# Mutating a minibinder against a VapC family toxin

The target is a type II toxin-antitoxin system VapC family toxin from Bacteroidota.

Target sequence: MGRVNYLLDTNAIIDYLGGRLPENGMLFLDEVVNNVPQISFVTHIELLSFKSTEKHESILKDFINDSVVHYIHASITEKTVDIRKTYAIKVPDAIIAATAIHHNLTLVTRNIKDFDKIPDLKLLNPHLI

Starting binder sequence: MLKLPDRFKGIGSPEDVEALFDLFVPINGLDPSRLEENWDRFVRFLDAHPGQAAYIKRLFNAR

The two are predicted to dock like this:
Amino acid sequence: MGRVNYLLDTNAIIDYLGGRLPENGMLFLDEVVNNVPQISFVTHIELLSFKSTEKHESILKDFINDSVVHYIHASITEKTVDIRKTYAIKVPDAIIAATAIHHNLTLVTRNIKDFDKIPDLKLLNPHLI
Amino acid sequence: MLKLPDRFKGIGSPEDVEALFDLFVPINGLDPSRLEENWDRFVRFLDAHPGQAAYIKRLFNAR
């Protein structure tokens, strides 16, 4: 049986690692990380851009090394441009949205209102499961 | 010194567990001066989330 595939945003990852999700959200993300976490290139940058101790950075690097990182390429760039021309959305969020759509992934984010204007984008809020 | 219960032996090195605890405190908005309270919350968190504890163990062991 196939699984719905998920793209995790930065806040979802941090909330999971710190135990900041409701019980259902924590159980959901347990399942997701057991099926190889997937993140965008933007999320990769954001995780390593946190000003944090070497200890925190080590954990975040370990998570990234366990993940599939979807880098930007021509077709994702074209989709990002199309989203930016159509919707009032910041470049990093447009890249995340384009990545999710291109790879047929459901974006896991608490920031539903930033993304729900994009019709082809599937969304899931782990705080509201 | 704060003790990790024996049931979590092997989750990672003492340094790895300390790093996870140090992340847990600020993420949850806890007062860092309340070390024993924070540690008790952290242990209860690990008990309540065995799937995450198992993932963390795999992550540390994959190095």
């Amino acid at each position: 049986m196939g699984r719905v595939n998920y793209l995790l945003d930065t806040n979802a990852i941090i909330d999971y690692l710190g135990g900041r999700l409701p019980e259902n959200g924590m159980l959901f993300l347990d399942e997701v990380v057991n099926n190889v976490p997937q993140i965008s290139f933007v999320t990769h940058i954001e995780l390593l851009s946190f000003k944090s101790t070497e200890k925190h950075e080590s954990i975040l690097k370990d998570f990234i090394n366990d993940s599939v990182v979807h880098y930007i390429h021509a077709s994702i760039t074209e989709k990002t441009v199309d989203i930016r021309k159509t919707y009032a959305i910041k470049v990093p969020d447009a890249i995340i949205a384009a990545t999710a759509i291109h790879h047929n992934l459901t974006l896991v984010t608490r920031n539903i209102k930033d993304f729900d204007k994009i019709p082809d984008l599937k969304l899931l809020n782990p705080h509201l499961i | 010194m704060l003790k990790l219960p024996d049931r979590f032996k092997g989750i990672g090195s003492p340094e790895d567990v300390e790093a996870l605890f140090d992340l847990f405190v600020p993420i949850n908005g806890l007062d860092p001066s309340r070390l024993e309270e924070n540690w008790d919350r952290f242990v209860r968190f690990l008990d309540a989330h065995p799937g995450q504890a198992a993932y963390i163990k795999r992550l540390f062991n994959a190095r």

All structures and mutation effects here come from computational prediction, not measurement.

## Trial 1: F45->H

How does histidine in binder helix 2 compare with the starting design, the first reference?

Prediction: The modelled interaction gets much stronger. The start has no reliable placement, whereas the mutant docks with H45 against target G19. A smaller, more polar ring may suit the exposed backbone of this glycine. The mutant becomes the reference.

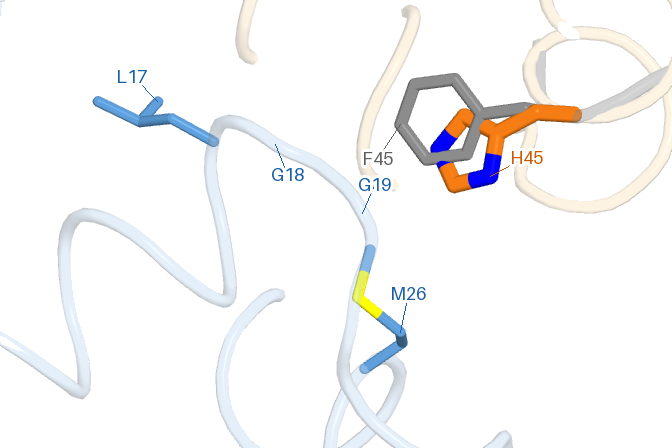
F45->H near target L17, G18, G19 and M26, with the old side chain gray, the new one orange and target residues blue. In every panel, a dashed line is a polar contact in that particular model; a bond that most other predictions lack is treated as absent in the text.

## Trial 2: A19->R + L20->V + Q52->N

What follows from changing helices 1 and 3 together?

Prediction: Binding is expected to be far weaker, with no dependable pose. In the reference, binder A19 grazes target H56, L20 meets target I59, and Q52 hydrogen-bonds to the backbone of target Y16 and L17. The shorter valine and asparagine may fall short, but no mutation is isolated.

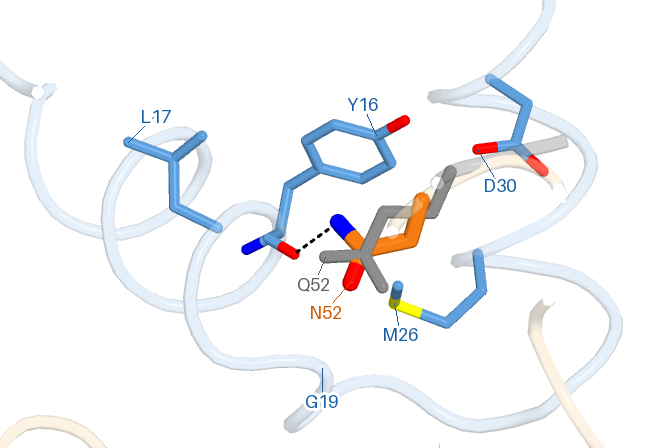
Q52->N near target Y16, L17, G19, M26 and D30.

## Trial 3: F24->Y

Does a hydroxyl on this helix 1 ring matter?

Prediction: The mutant scores below the reference. Tyrosine packs on target G18, which phenylalanine only brushes. However, binder L23 loses G18, Y55 loses target Y16, and R58 trades its salt bridge with target D66 for a hydrogen bond to target N34. These losses may outweigh the gains.

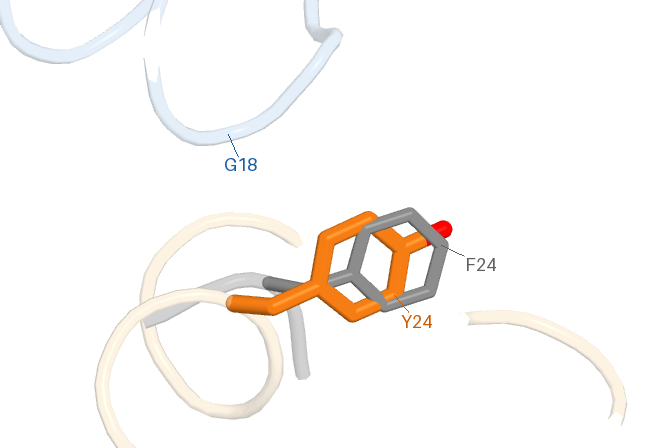
F24->Y beside target G18.

## Trial 4: N28->Y + R58->V + R63->Y

What if tyrosines and valine replace these polar residues?

Prediction: The combination is predicted to be severely damaging, leaving the placement uncertain. Binder N28 normally hydrogen-bonds to the target G18 backbone, while R58 and R63 pair with target D66 and D62. Removing both positive charges from this acidic patch may contribute.

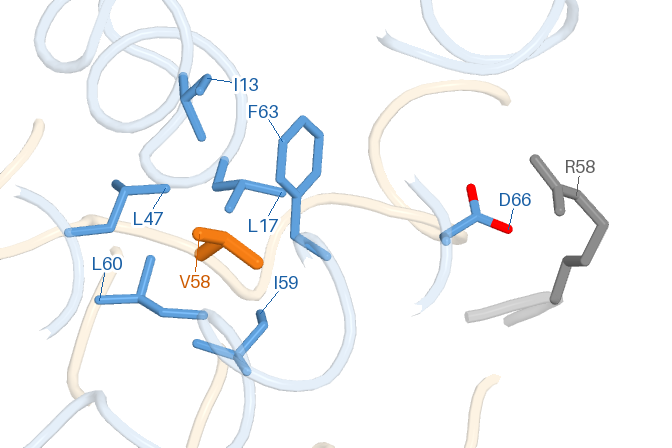
R58->V laid onto the earlier design's pose, near target I59, F63 and D66.

## Trial 5: D22->M + L23->I + F24->V

How does this hydrophobic stretch fare in helix 1?

Prediction: Predicted binding is much weaker. Binder residue 22 nearly lets go of target H56, and residue 23 exchanges target L17 and G18 for I59, although V24 packs on G18. Binder Q52 also loses its hydrogen bond to L17, suggesting a poorer fit there.

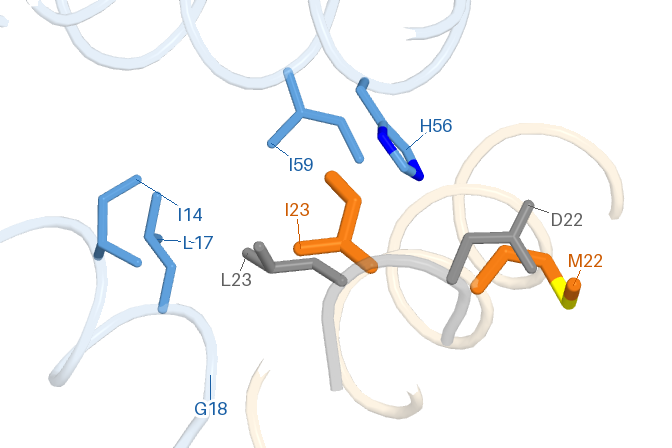
L23->I and D22->M near target L17, G18, H56 and I59.

## Trial 6: L23->F

What does an aromatic ring do at this helix 1 position?

Prediction: The modelled interaction gets weaker. Phenylalanine keeps leucine's contacts with target L17, G18 and H56, adds target I14, I59 and L60, and makes a backbone hydrogen bond to H56. The contacts do not explain the decline, though the rigid ring may crowd the site.

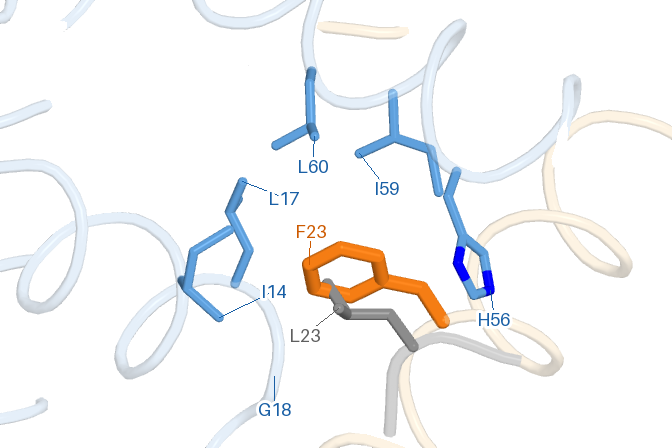
L23->F among target I14, L17, G18, H56, I59 and L60.

## Trial 7: I27->V

What comes of trimming one carbon from this helix 1 residue?

Prediction: The mutation is predicted to be advantageous and joins the reference. Valine still packs on target G18 and R20, but gives up target I14 and a backbone hydrogen bond to R20. Contacts alone do not explain the gain; valine may simply fit more comfortably.

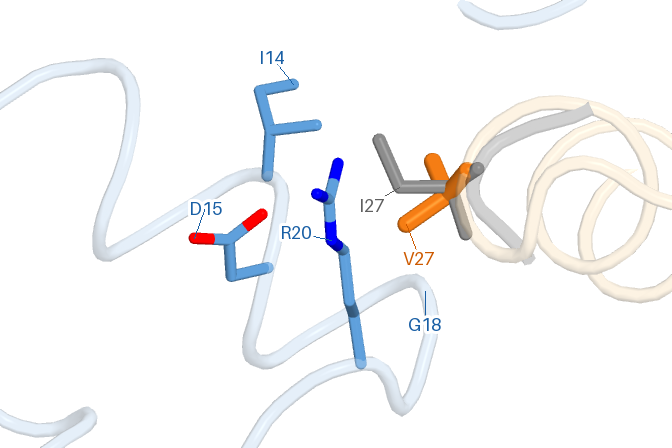
I27->V near target I14, D15, G18 and R20.

## Trial 8: D22->L + V27->A + F60->L

How do these aliphatic replacements in helices 1 and 3 compare?

Prediction: This variant scores far below the reference. Binder L22 packs on target H56, but A27 loses target R20 and L60 only skims target I59 and D62. Binder L23 also leaves target L17 and G18. New contacts with target K55 and S58 apparently cannot offset the thinner packing.

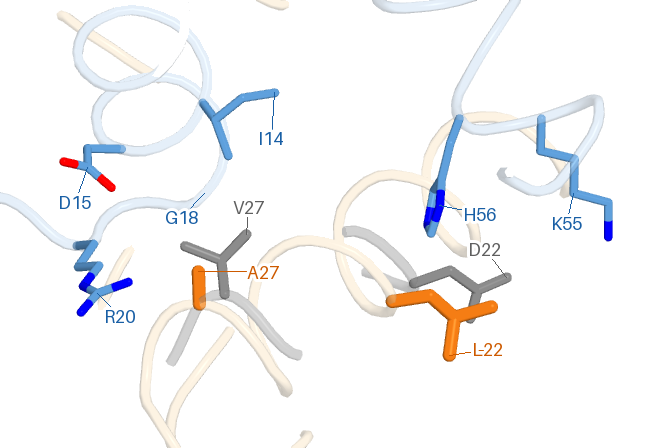
V27->A and D22->L near target G18, R20, K55 and H56.

## Trial 9: L20->I

Can leucine's isomer stand in for it in helix 1?

Prediction: The mutant is expected to be a much weaker binder. Both side chains pack on target I59, and binder E18 and A19 even gain contacts with target K55. The cause is unclear, although isoleucine's branching near the backbone may unsettle the helix.

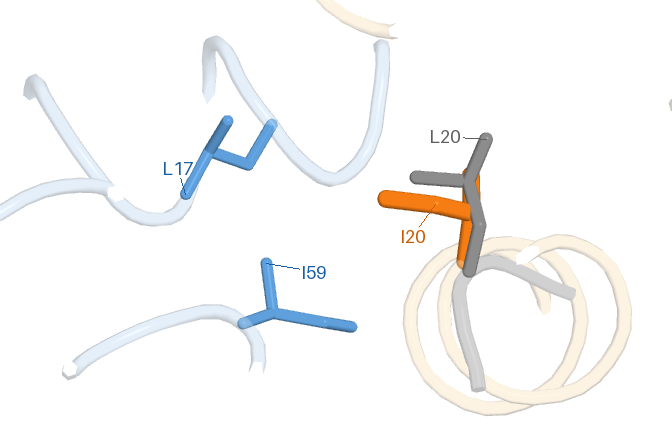
L20->I near target L17 and I59.

## Trial 10: A48->I + R58->M + L59->M

What happens with these hydrophobic substitutions in helices 2 and 3?

Prediction: The modelled interaction weakens sharply, and no credible pose remains. Binder A48 and R58 only graze target E23 and N34 in the reference, whereas L59 rests on target D62, F63 and D66. Disturbing that packing is one possible cause.

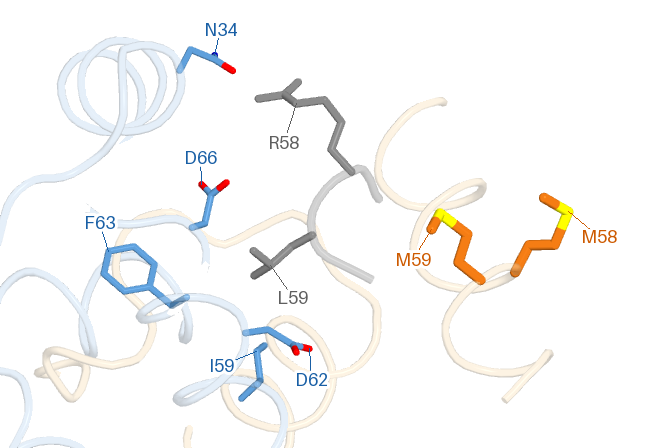
L59->M and R58->M laid onto the earlier design's pose, near target N34, D62, F63 and D66.

## Trial 11: L23->Y + V27->Y + L59->W

What do large aromatics do in helices 1 and 3?

Prediction: Predicted binding is far weaker, and the pose shifts. Binder Y23 adds target I59, but Y27 makes no lasting contact and W59 leaves target D62, F63 and D66 for I59. Binder N28, H45 and Y55 lose target G18, G19 and Y16, respectively. The combined bulk probably displaces the binder.

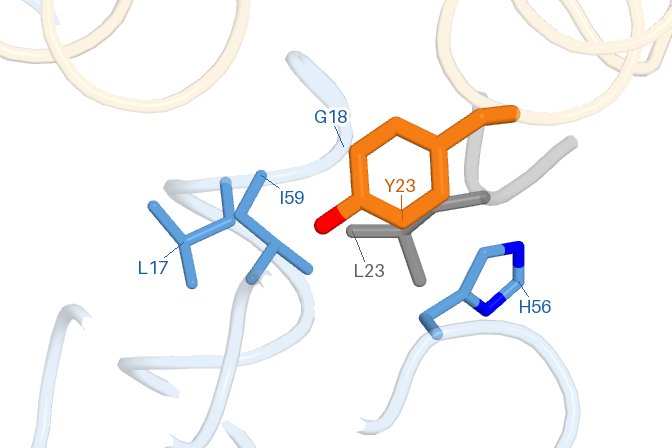
L23->Y near target L17, G18, H56 and I59.

## Trial 12: L59->R

How does a positive charge fare here in helix 3?

Prediction: The mutation is predicted to be highly damaging. Arginine forms a salt bridge with target D66 but abandons target D62 and F63, and binder H49 loses its hydrogen bond to target E23. Leucine's hydrophobic packing on F63 seems worth more than the charge pair.

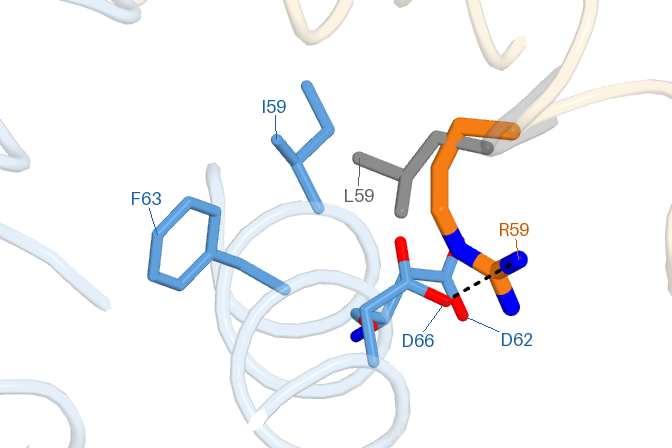
L59->R near target I59, D62, F63 and D66.

## Trial 13: G51->R + Q52->R + F60->M

What do arginines and a methionine bring to helix 3?

Prediction: The design scores far below the reference and has no trustworthy placement. Binder G51 and Q52 lie by target Y16 and D30, and F60 rests on target I59. Arginines could complement D30, but may be too bulky together; methionine's share is unknown.

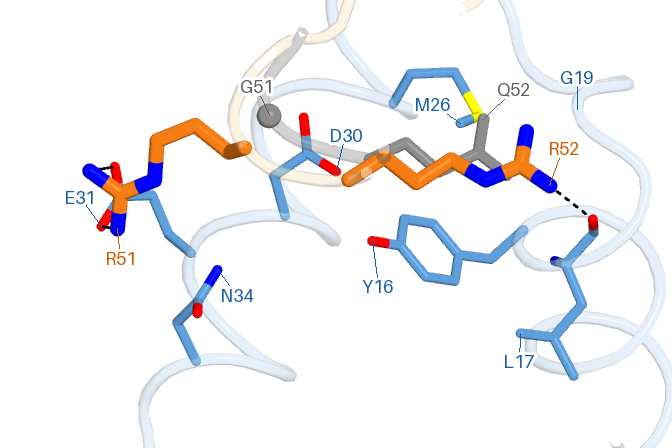
Q52->R and G51->R near target Y16, L17, M26 and D30.

## Trial 14: L2->P + P26->A + Q52->F

What results from changing the N-terminal loop and helices 1 and 3?

Prediction: Predicted binding is stronger, and all three mutations enter the reference. Binder F52 trades glutamine's side-chain hydrogen bonds for packing on target L17, keeping target Y16, M26 and the backbone hydrogen bond to D30. Binder residue 2 still has no steady contact, A26 brushes target H56, and V27 gains a backbone hydrogen bond to target R20. The ring may suit its hydrophobic neighbors, and removing P26 may relax helix 1, but the credit cannot be divided.

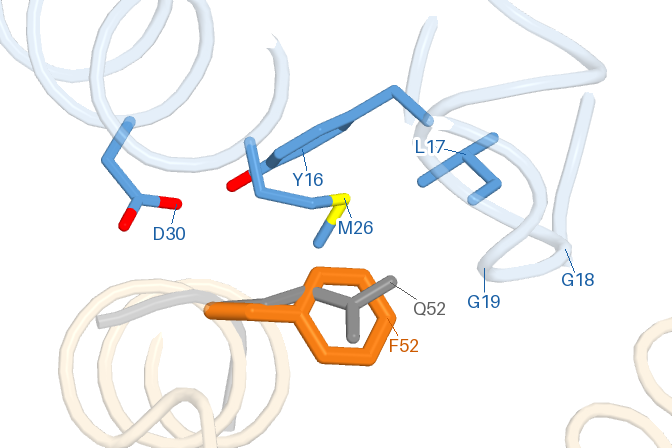
Q52->F near target Y16, L17, M26 and D30.

## Trial 15: A19->Q

Does a longer, polar side chain matter here in helix 1?

Prediction: The mutation is predicted to be tolerated, scoring about level with the reference. Alanine's packing on target I59 becomes a hydrogen bond to that residue's backbone, apparently an even exchange. The reference keeps alanine.

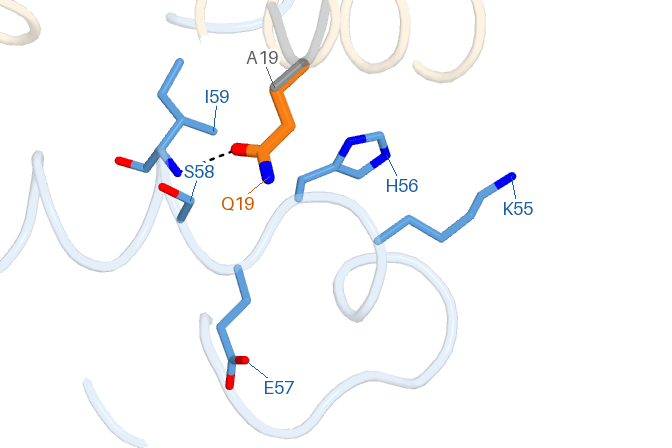
A19->Q near target H56, S58 and I59.

## Trial 16: R63->Q

What if the binder's C-terminal residue becomes neutral?

Prediction: The modelled interaction is essentially unchanged. A hydrogen bond to target D62 replaces arginine's packing and salt bridge there, suggesting that the charge is dispensable. The reference retains arginine.

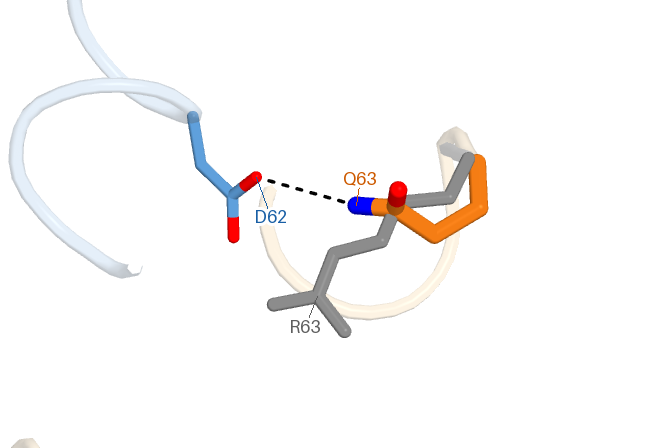
R63->Q beside target D62.

## Trial 17: L20->F + N28->Y + F52->Y

How do these aromatic substitutions in helices 1 and 3 fare?

Prediction: A much weaker binder is expected, with no settled pose. The mutations alter binder L20's contact with target I59, N28's hydrogen bond to target G18, and F52's packing on target Y16, L17 and M26. Each adds bulk, and any could be responsible.

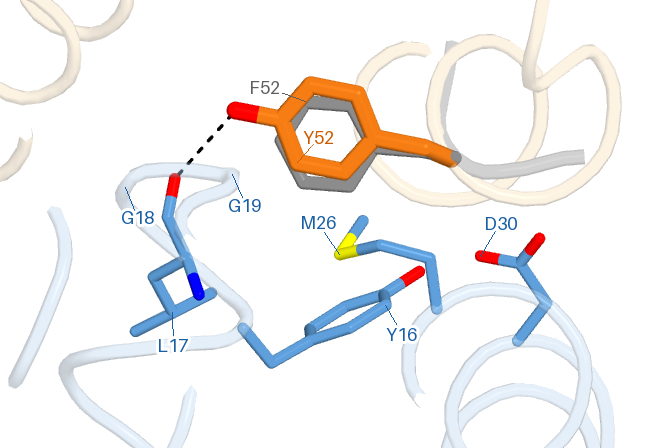
F52->Y near target Y16, L17, M26 and D30.

## Trial 18: F52->V

What does a small hydrophobic residue do here in helix 3?

Prediction: The mutant scores below the reference. Valine keeps target Y16 but loses target L17, M26 and D30. Binder L23 and V27 also leave target G18, as helix 1 gains contacts with target K55 and I59. Valine seems too short to fill phenylalanine's place.

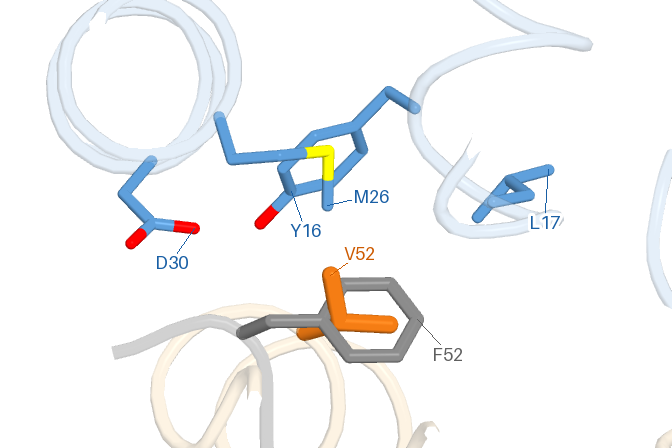
F52->V near target Y16, L17, M26 and D30.

## Trial 19: L23->S + H49->Y + F52->M

What follows from changing helix 1, helix 3 and the loop preceding helix 3?

Prediction: The set is predicted to be very damaging, and the placement becomes unreliable. In the reference, binder L23 and F52 share target L17, while H49 and F52 share target M26. Small, polar serine probably sacrifices packing, though its effect is not isolated.

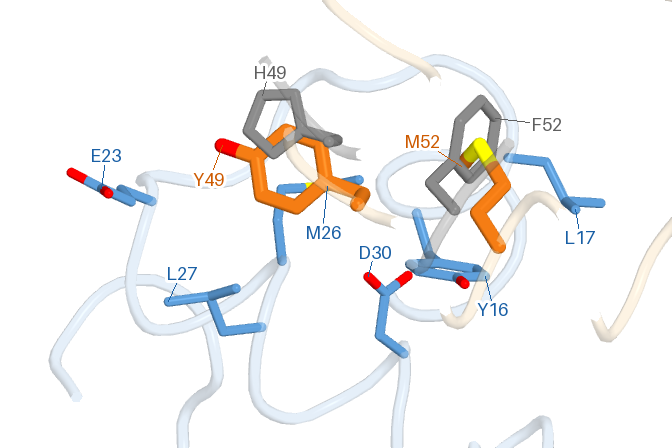
F52->M and H49->Y near target Y16, L17, E23 and M26.

## What this target wants from a binder

The best design carries L2->P + P26->A + I27->V + F45->H + Q52->F. It scores far above the start and has a confidently predicted interface.

Final binder sequence: MPKLPDRFKGIGSPEDVEALFDLFVAVNGLDPSRLEENWDRFVRHLDAHPGFAAYIKRLFNAR

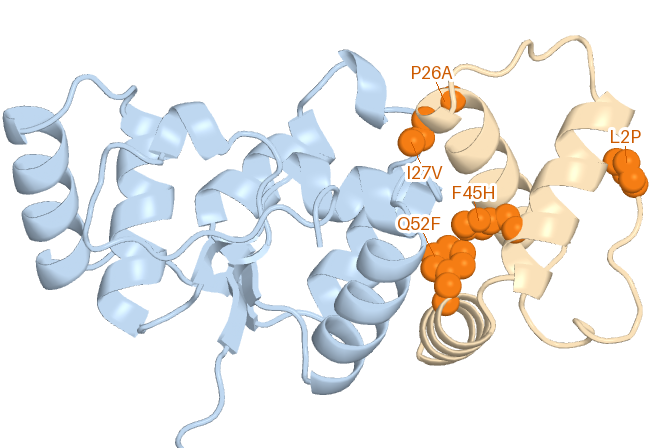
The final complex, with the target pale blue, the binder pale orange and side chains that differ from the start as orange spheres.

Around target Y16 to R20 and M26, the predictions favor leucine at binder position 23, valine at 27, histidine at 45 and phenylalanine at 52, where it outscores valine. Binder N28 and H49 also contact this region, but are never varied alone.

Along target I59 to D66, they favor leucine at binder positions 20 and 59. Binder Y55 spans target Y16, V33, F63 and D66, F60 rests on I59, and R58 pairs with D66, though their individual importance is untested. Binder positions 19 and 63 tolerate glutamine.

The predictions argue against isoleucine at binder position 20, phenylalanine at 23, tyrosine at 24, arginine at 59, and several bulkier aromatics at once. They appear to favor a close fit over extra contacts or salt bridges.